Mutating a minibinder against a RelE/ParE family toxin

The starting design was a 92-residue minibinder that laid its second and third helices, and the loop between them, against a type II toxin-antitoxin system RelE/ParE family toxin from Fangia hongkongensis. Every structure and effect on binding described here was predicted by computer, not measured.

Target: MIKTFKHKGLKQLWEHGVSRGVQQKHVEKLLSILTALDNISNEQEILTLFYRLRPHQLHGKRNSWALDVNGNWRLTFELIDGDVYIVDYRDYH

Starting design: MDFREDDRDRDRSSGGGDSEEVEEIEQFLALSPELREKLFKSLEERAASGKFSKKQAKKAYNRVKKDFEEQNKELRKELRRLMKEDEREEKQ

This is the structural model for those sequences.
């Protein structure tokens, strides 16, 4: 389950459907990714479910993952005991 | 069977083991039908509870369906590519 967010606009989107804190063109894709994150249990499901988003672990952070969402936009999170923490969404030029 | 060439190259014609490896890779890389249904049900429940608008949930639902279809096509192409590499490596 998703437990915490770093990105407040993404939190409002997930918890209330309020999209003004994210780009409208990303809303449908972000909702689908967040729904999947809320339903995964382990690292293997990250690799299979998000295959096309090039899932990879962040340097020096064993539980931290990144997904390439749109162009340079990345969604990052931590997976700990089947729960998802510190969900963030940023443009990485 | 040789996927690189027409009828001139018949290496890898003995099949059983290679077909099982491809099927195992497809099962490993493909999304579980149960997980897919769980995602669809989760979207419907969030729309019903008012967390998403019905329009948002419908668009997200169609996106999940499209992404599964695209991923399956891509995985099948990758498996065909891997089978061609196995054929080239058999004599090298």
């Amino acid at each position: 389950m998703i437990k915490t967010f770093k990105h407040k606009g993404l939190k409002q989107l997930w918890e209330h459907g309020v999209s003004r804190g994210v780009q409208q063109k990303h809303v449908e894709k972000l909702l689908s990714i967040l729904t999947a994150l809320d339903n995964i249990s382990n690292e293997q499901e990250i690799l299979t479910l998000f295959y096309r988003l090039r899932p990879h672990q962040l340097h020096g952070k064993r539980n931290s993952w990144a997904l390439d969402v749109n162009g340079n936009w990345r969604l990052t999170f931590e997976l700990i005991d089947g729960d998802v923490y510190i969900v963030d969404y940023r443009d990485y030029h | 069977m040789d996927f690189r060439e027409d009828d001139r190259d018949r290496d890898r014609s003995s099949g059983g083991g290679d077909s099982e490896e491809v099927e195992e890779i497809e099962q490993f890389l493909a999304l579980s039908p149960e997980l897919r249904e769980k995602l669809f049900k989760s979207l419907e429940e969030r729309a019903a509870s008012g967390k998403f608008s019905k329009k948002q949930a419908k668009k997200a639902y169609n996106r999940v369906k499209k992404d599964f279809e695209e991923q399956n096509k891509e995985l099948r192409k990758e498996l065909r590519r891997l089978m061609k590499e196995d054929e080239r490596e058999e004599k090298q």

The binder's second helix ran along target Thr35, Asn39 and Leu49, its loop lay by target Trp14 and Gly17, and its third helix stretched from target Glu28 to Tyr51 and Arg52. Each variant was made in the binder and compared with the parent, the best design up to that point.

The first variant was Asp6Val/Lys59Arg. Asp6, in the first helix, had no steady target contact, while Lys59, in the third, formed a salt bridge with target Glu28. With both mutations, the binder was expected to bind more tightly, and it became the parent. Arg59 kept the bridge, Val6 made no steady contact, and binder Leu39 traded target Leu49 for Thr35. These small shifts did not explain the gain or show which mutation mattered.

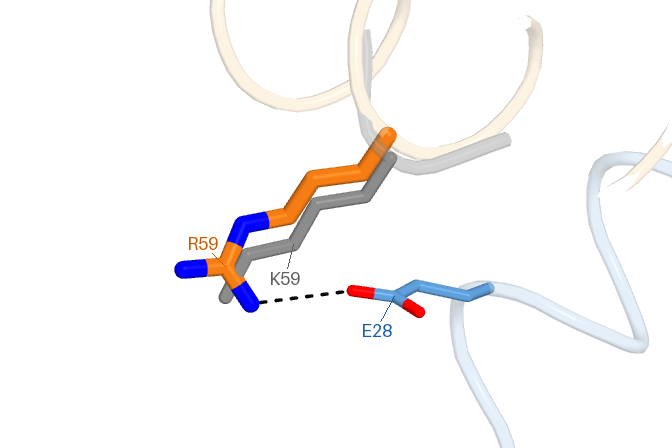
Lys59Arg beside target Glu28, with the old side chain gray, the new one orange and target residues blue. These views use one predicted model apiece and draw its polar contacts as dashes; a bond that most other predictions lack is treated as absent in the text.

Arg46Phe replaced a second-helix arginine that lay against target Trp14 and hydrogen-bonded to its backbone. Here's my read on it: probably a large loss in affinity. The binder could no longer be placed reliably. Phenylalanine can stack against tryptophan, but its ring cannot donate that hydrogen bond, which may have been an anchor.

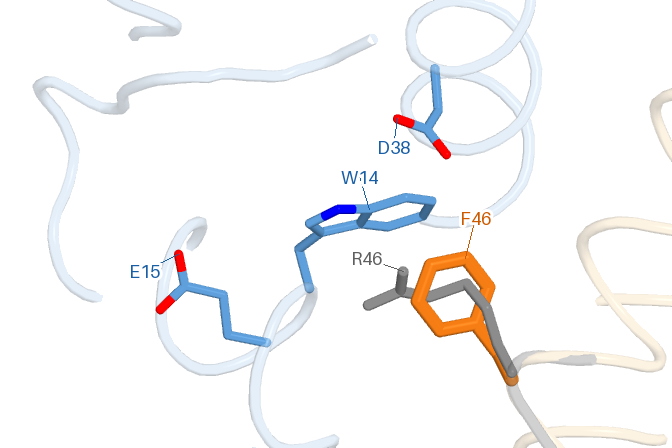
Arg46Phe with target Trp14, Glu15 and Asp38.

Also in the second helix, Lys38 rested on target Asn39 and bonded to its backbone in the parent. Lys38Glu: a much worse binder, by prediction. Glutamate only grazed Asn39, probably because it is shorter and cannot donate a hydrogen bond to a carbonyl oxygen.

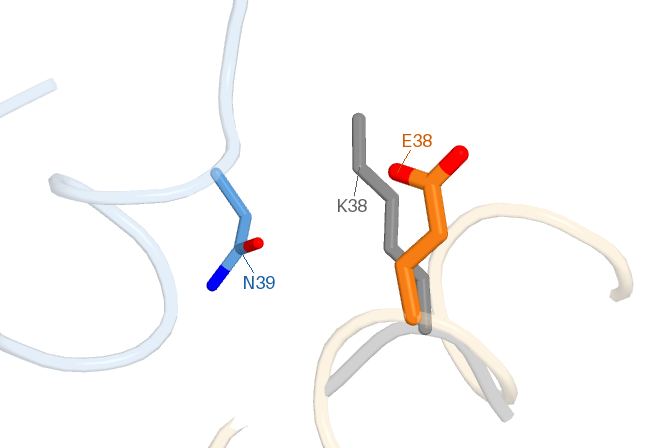
Lys38Glu with target Asn39.

Arg46Glu reversed the charge of the side chain that held target Trp14. With this mutation, the binder was expected to bind far less tightly. Glu46 lost Trp14 and sat near the negative charge of target Asp38, where repulsion likely added to the cost. Binder Lys51 picked up contacts with target Trp14 and Glu15, apparently without compensating.

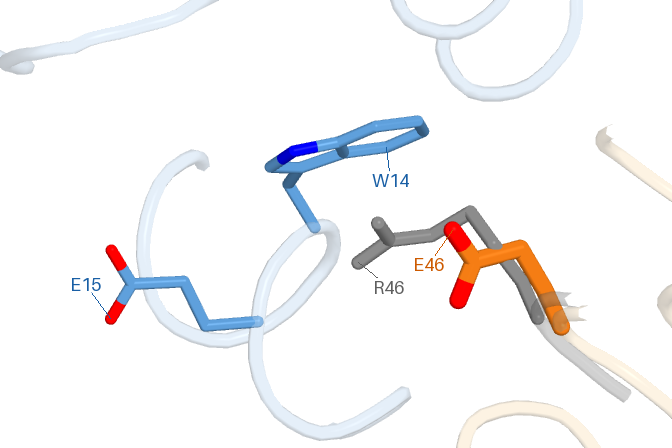
Arg46Glu with target Trp14 and Glu15.

Phe52Met altered the binder's loop, where the phenylalanine ring nestled against target Trp14 and Leu31. My read was a probable large drop in affinity. Methionine merely brushed target Leu31 and Thr35, and binder Gln56 let go of target Gly17. A flexible chain seemed a poor substitute for a broad ring that may also have steadied its neighbors.

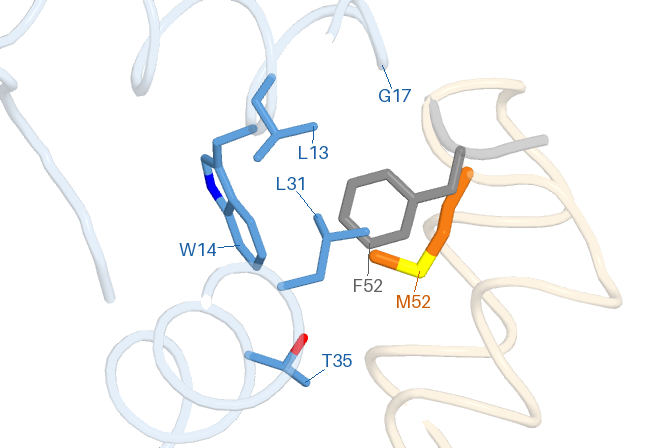
Phe52Met with target Trp14, Leu31 and Thr35.

Phe52Met/Phe68Lys replaced that ring along with a third-helix ring that covered target Leu49. The prediction: a much worse binder. Met52 touched target Leu31 but not Trp14, and binder Lys51 and Gln56 both lost their bonds to target Gly17. Lys68 left Leu49 and bonded to the backbone of target Thr48. Since Phe52Met was already costly alone, the lysine's share was unclear.

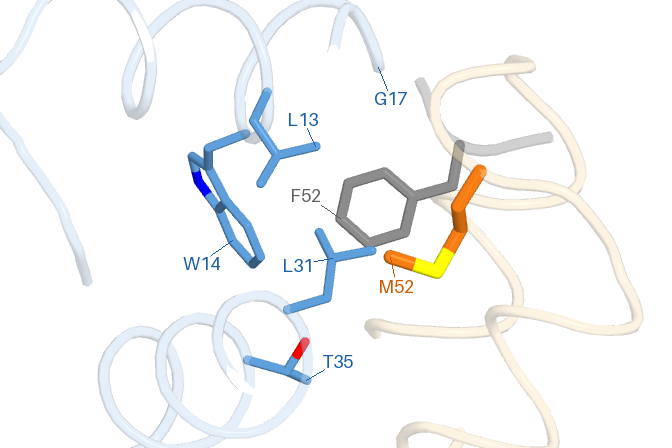
Phe52Met, from the double variant, with target Trp14, Gly17 and Leu31.

Next came Leu39Phe/Gln56Glu. Second-helix Leu39 sat among target Thr35, Ala36 and Asn39, while third-helix Gln56 touched target Leu31 and bonded to the backbone of target Gly17. With this pair, the binder was expected to bind much more weakly, and no dependable pose emerged. The ring may have crowded a snug site, or glutamate may have missed the amide's hydrogen-bond donor, but neither was tested alone.

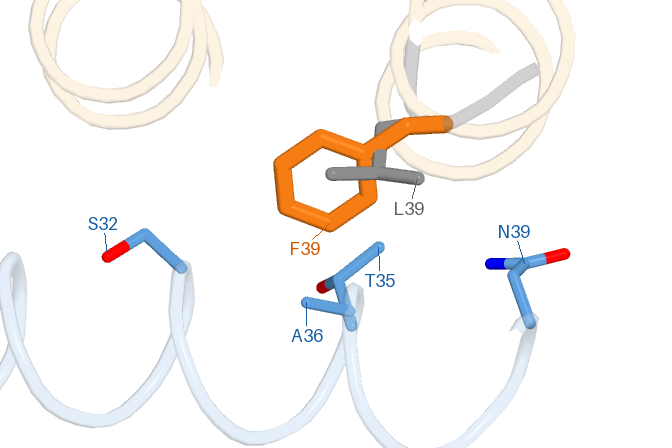
Leu39Phe with target Thr35, Ala36 and Asn39.

Arg63Trp/Glu70Trp changed two third-helix residues. Arg63 lay on target Ser32 and Lys29, despite the latter's like charge, and Glu70 formed a salt bridge with target Arg52. Here's my read on the pair: probably a loss in affinity. Both tryptophans kept the same neighbors, but the Glu70 bridge vanished and binder Leu39 slipped off target Asn39. Relieving the repulsion and gaining a bridge from binder Asp67 to target Arg52 apparently fell short of offsetting the costs.

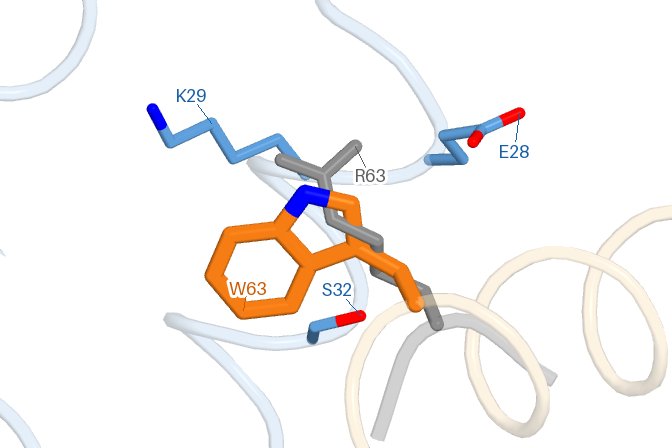
Arg63Trp with target Glu28, Lys29 and Ser32.

Phe52Leu put a branched aliphatic side chain in place of the ring against target Trp14 and Leu31. The computed verdict: a worse binder. Leucine kept Leu31 but missed Trp14. It cost less than methionine, yet both results suggested that hydrophobicity was not enough without the ring's reach and shape.

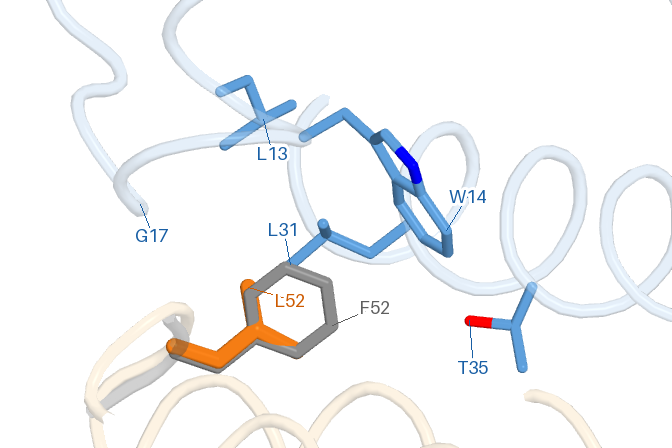
Phe52Leu with target Trp14 and Leu31.

In Leu43Phe/Arg59Glu, the original leucine rested on target Thr35 from the second helix, and the arginine paired with target Glu28. With these mutations, the binder was expected to bind less tightly. Phe43 still met Thr35, while Glu59 faced another acid. Repulsion was a plausible cause, though the bulkier ring could have contributed.

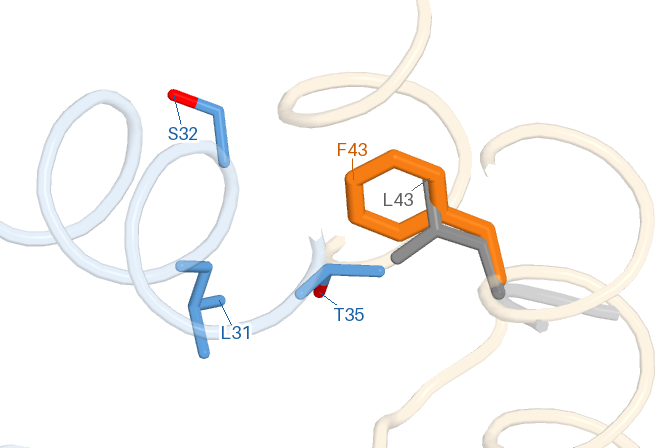
Leu43Phe with target Leu31, Ser32 and Thr35.

Gln56Tyr replaced the glutamine that touched target Leu31 and bonded to target Gly17. My read here was probably no real difference in affinity, so the parent stayed. Tyrosine preserved the Gly17 backbone bond, gave up Leu31, and reached target Leu13 and Ser19, hydrogen-bonding to the latter. The position seemed to tolerate a larger donor, though the added contacts brought no clear benefit.

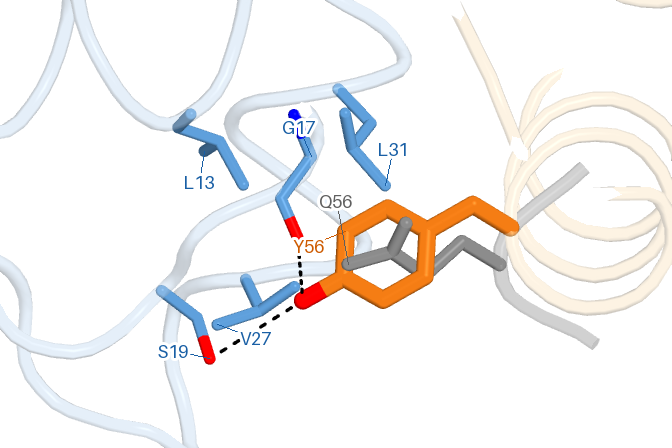
Gln56Tyr with target Leu13, Gly17, Ser19 and Leu31.

Arg46Ala/Phe52His changed both side chains that flanked target Trp14, the second of which also touched target Leu31. The predicted result: a far worse binder. Its position on the target became uncertain. Alanine cannot supply the arginine's hydrogen bond and histidine is smaller and more polar than phenylalanine, so either or both could have undone this patch.

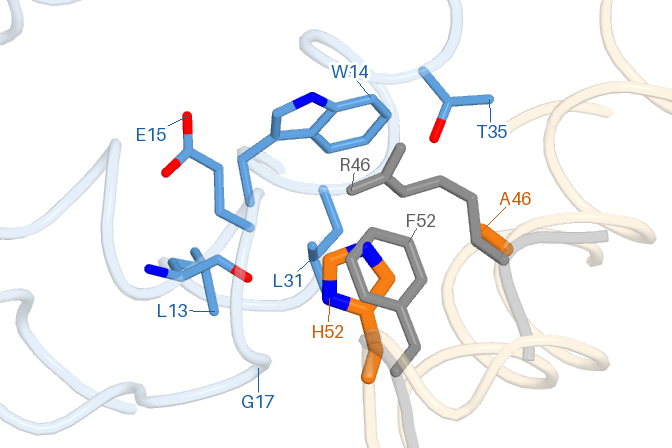
Arg46Ala and Phe52His with target Trp14, Gly17 and Leu31.

Gln71Thr shortened a third-helix residue that lay on target Tyr51 and Arg52 and bonded to their backbones and those of target Thr48 and Leu49. With this mutation, the binder was expected to bind more tightly, and it became the parent. Threonine kept only a hydrogen bond to Arg52. However, binder Asp67 gained a bond to target Ser32 and a salt bridge with Arg52, and binder Glu74 settled on Tyr51. The compact polar side chain may have let its neighbors seat better.

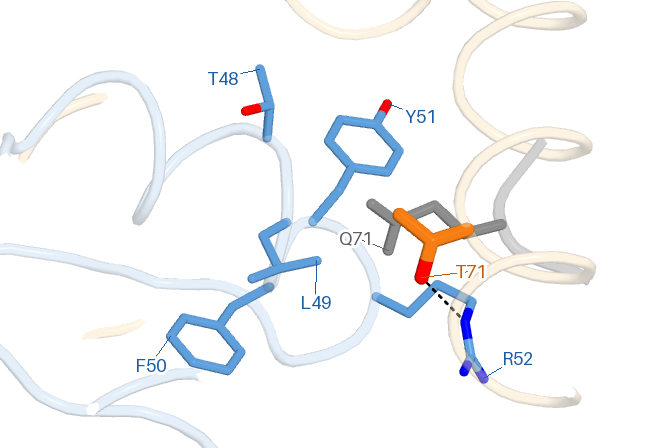
Gln71Thr with target Thr48, Leu49, Tyr51 and Arg52.

Val64Gly/Leu75Tyr involved two third-helix residues, a valine on target Ser32 and a leucine on target Thr48 and Tyr51. Here's my read on these: probably a steep loss in affinity. Gly64 scarcely reached Ser32, Tyr75 kept only Tyr51, and binder Phe28 came off target Thr48 and Leu49. Glycine may have left a gap and loosened the helix, while tyrosine may have displaced nearby packing.

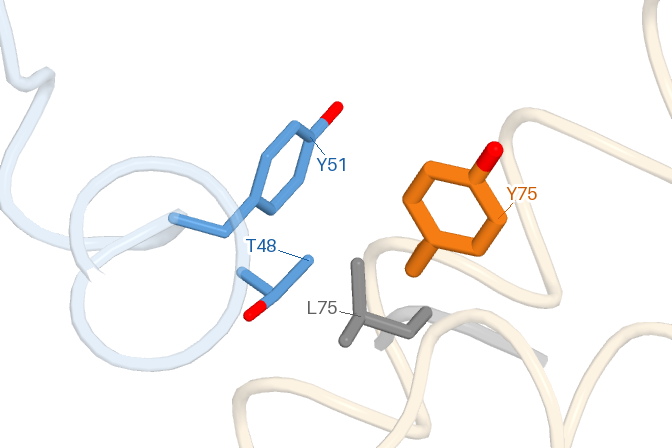
Leu75Tyr with target Thr48 and Tyr51.

Arg59Ala trimmed the side chain that formed the salt bridge with target Glu28. The prediction: essentially no change in binding, and the parent was retained. Alanine still touched Glu28 without any charge pairing. The bridge therefore seemed dispensable, perhaps because surrounding water weakens such interactions.

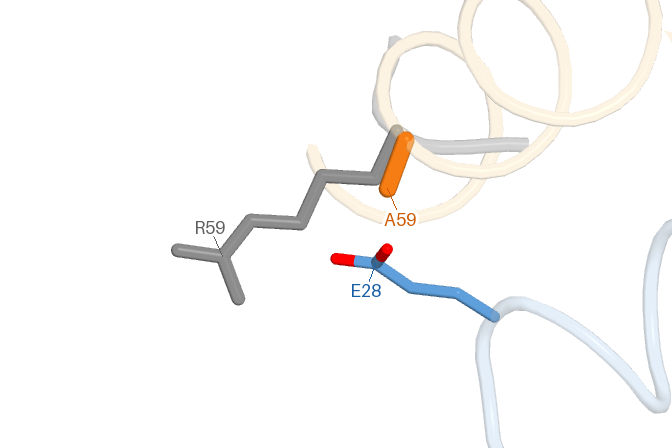
Arg59Ala with target Glu28.

Asp2Tyr/Glu78Trp changed a residue near the binder's N-terminus with no steady target contact, and a third-helix residue resting on target Tyr51. With the two aromatics, the binder was expected to bind less tightly. Tyr2 only skimmed target Gln57, and Trp78 hardly met Tyr51. Neither ring appeared to find a surface that suited its bulk.

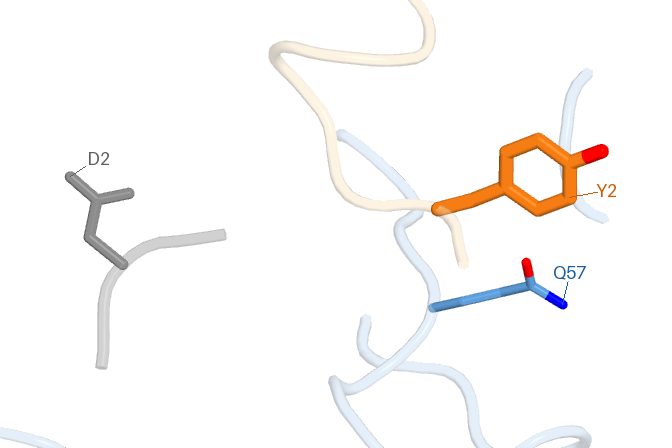
Asp2Tyr with target Gln57, the old binder overlaid on the new pose.

In Phe28Gly/Thr71Leu, second-helix Phe28 had covered target Thr48 and Leu49, and Thr71 had bonded to target Arg52. My read was a probable large loss in affinity. Gly28 made only glancing contact with target Gln44 and Thr48. Leu71 lay on target Leu49 and Tyr51 but lost the hydrogen bond, and binder Asp67 released target Ser32. Both the missing ring and the altered polar network were plausible causes.

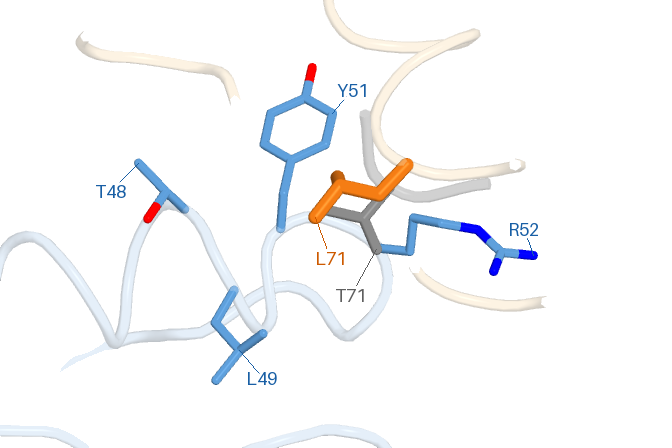
Thr71Leu with target Leu49, Tyr51 and Arg52.

The best design overall was Asp6Val/Lys59Arg/Gln71Thr, predicted to bind far better than the start, with a confidently modelled interface.

Final design: MDFREVDRDRDRSSGGGDSEEVEEIEQFLALSPELREKLFKSLEERAASGKFSKKQAKRAYNRVKKDFEETNKELRKELRRLMKEDEREEKQ

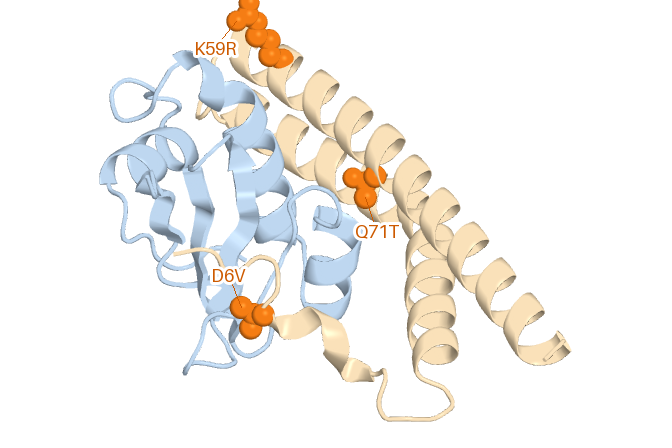
The final complex, with the target pale blue, the binder pale orange and the side chains that differ from the start as orange spheres.

For this target, the predictions favored a binder that held target Trp14 with both an arginine at position 46 and a phenylalanine at 52, and offered target Asn39 a long hydrogen-bond donor such as Lys38. Single mutations supported these choices most directly. At binder position 71, small polar threonine was preferred to glutamine, with Asp67 bridging to target Arg52. Position 56 accepted glutamine or tyrosine, both donors to target Gly17, and position 59 accepted arginine or alanine.

Paired mutations suggested, less certainly, keeping the binder's hydrophobic Phe28, Leu39, Leu43, Val64, Phe68 and Leu75 along the target surface from Ser32 to Tyr51. The predictions argued against acids at binder positions 38 and 46, and possibly 56 and 59. Variants that cut packing residues down to glycine fared poorly, and added aromatic bulk never brought a predicted gain.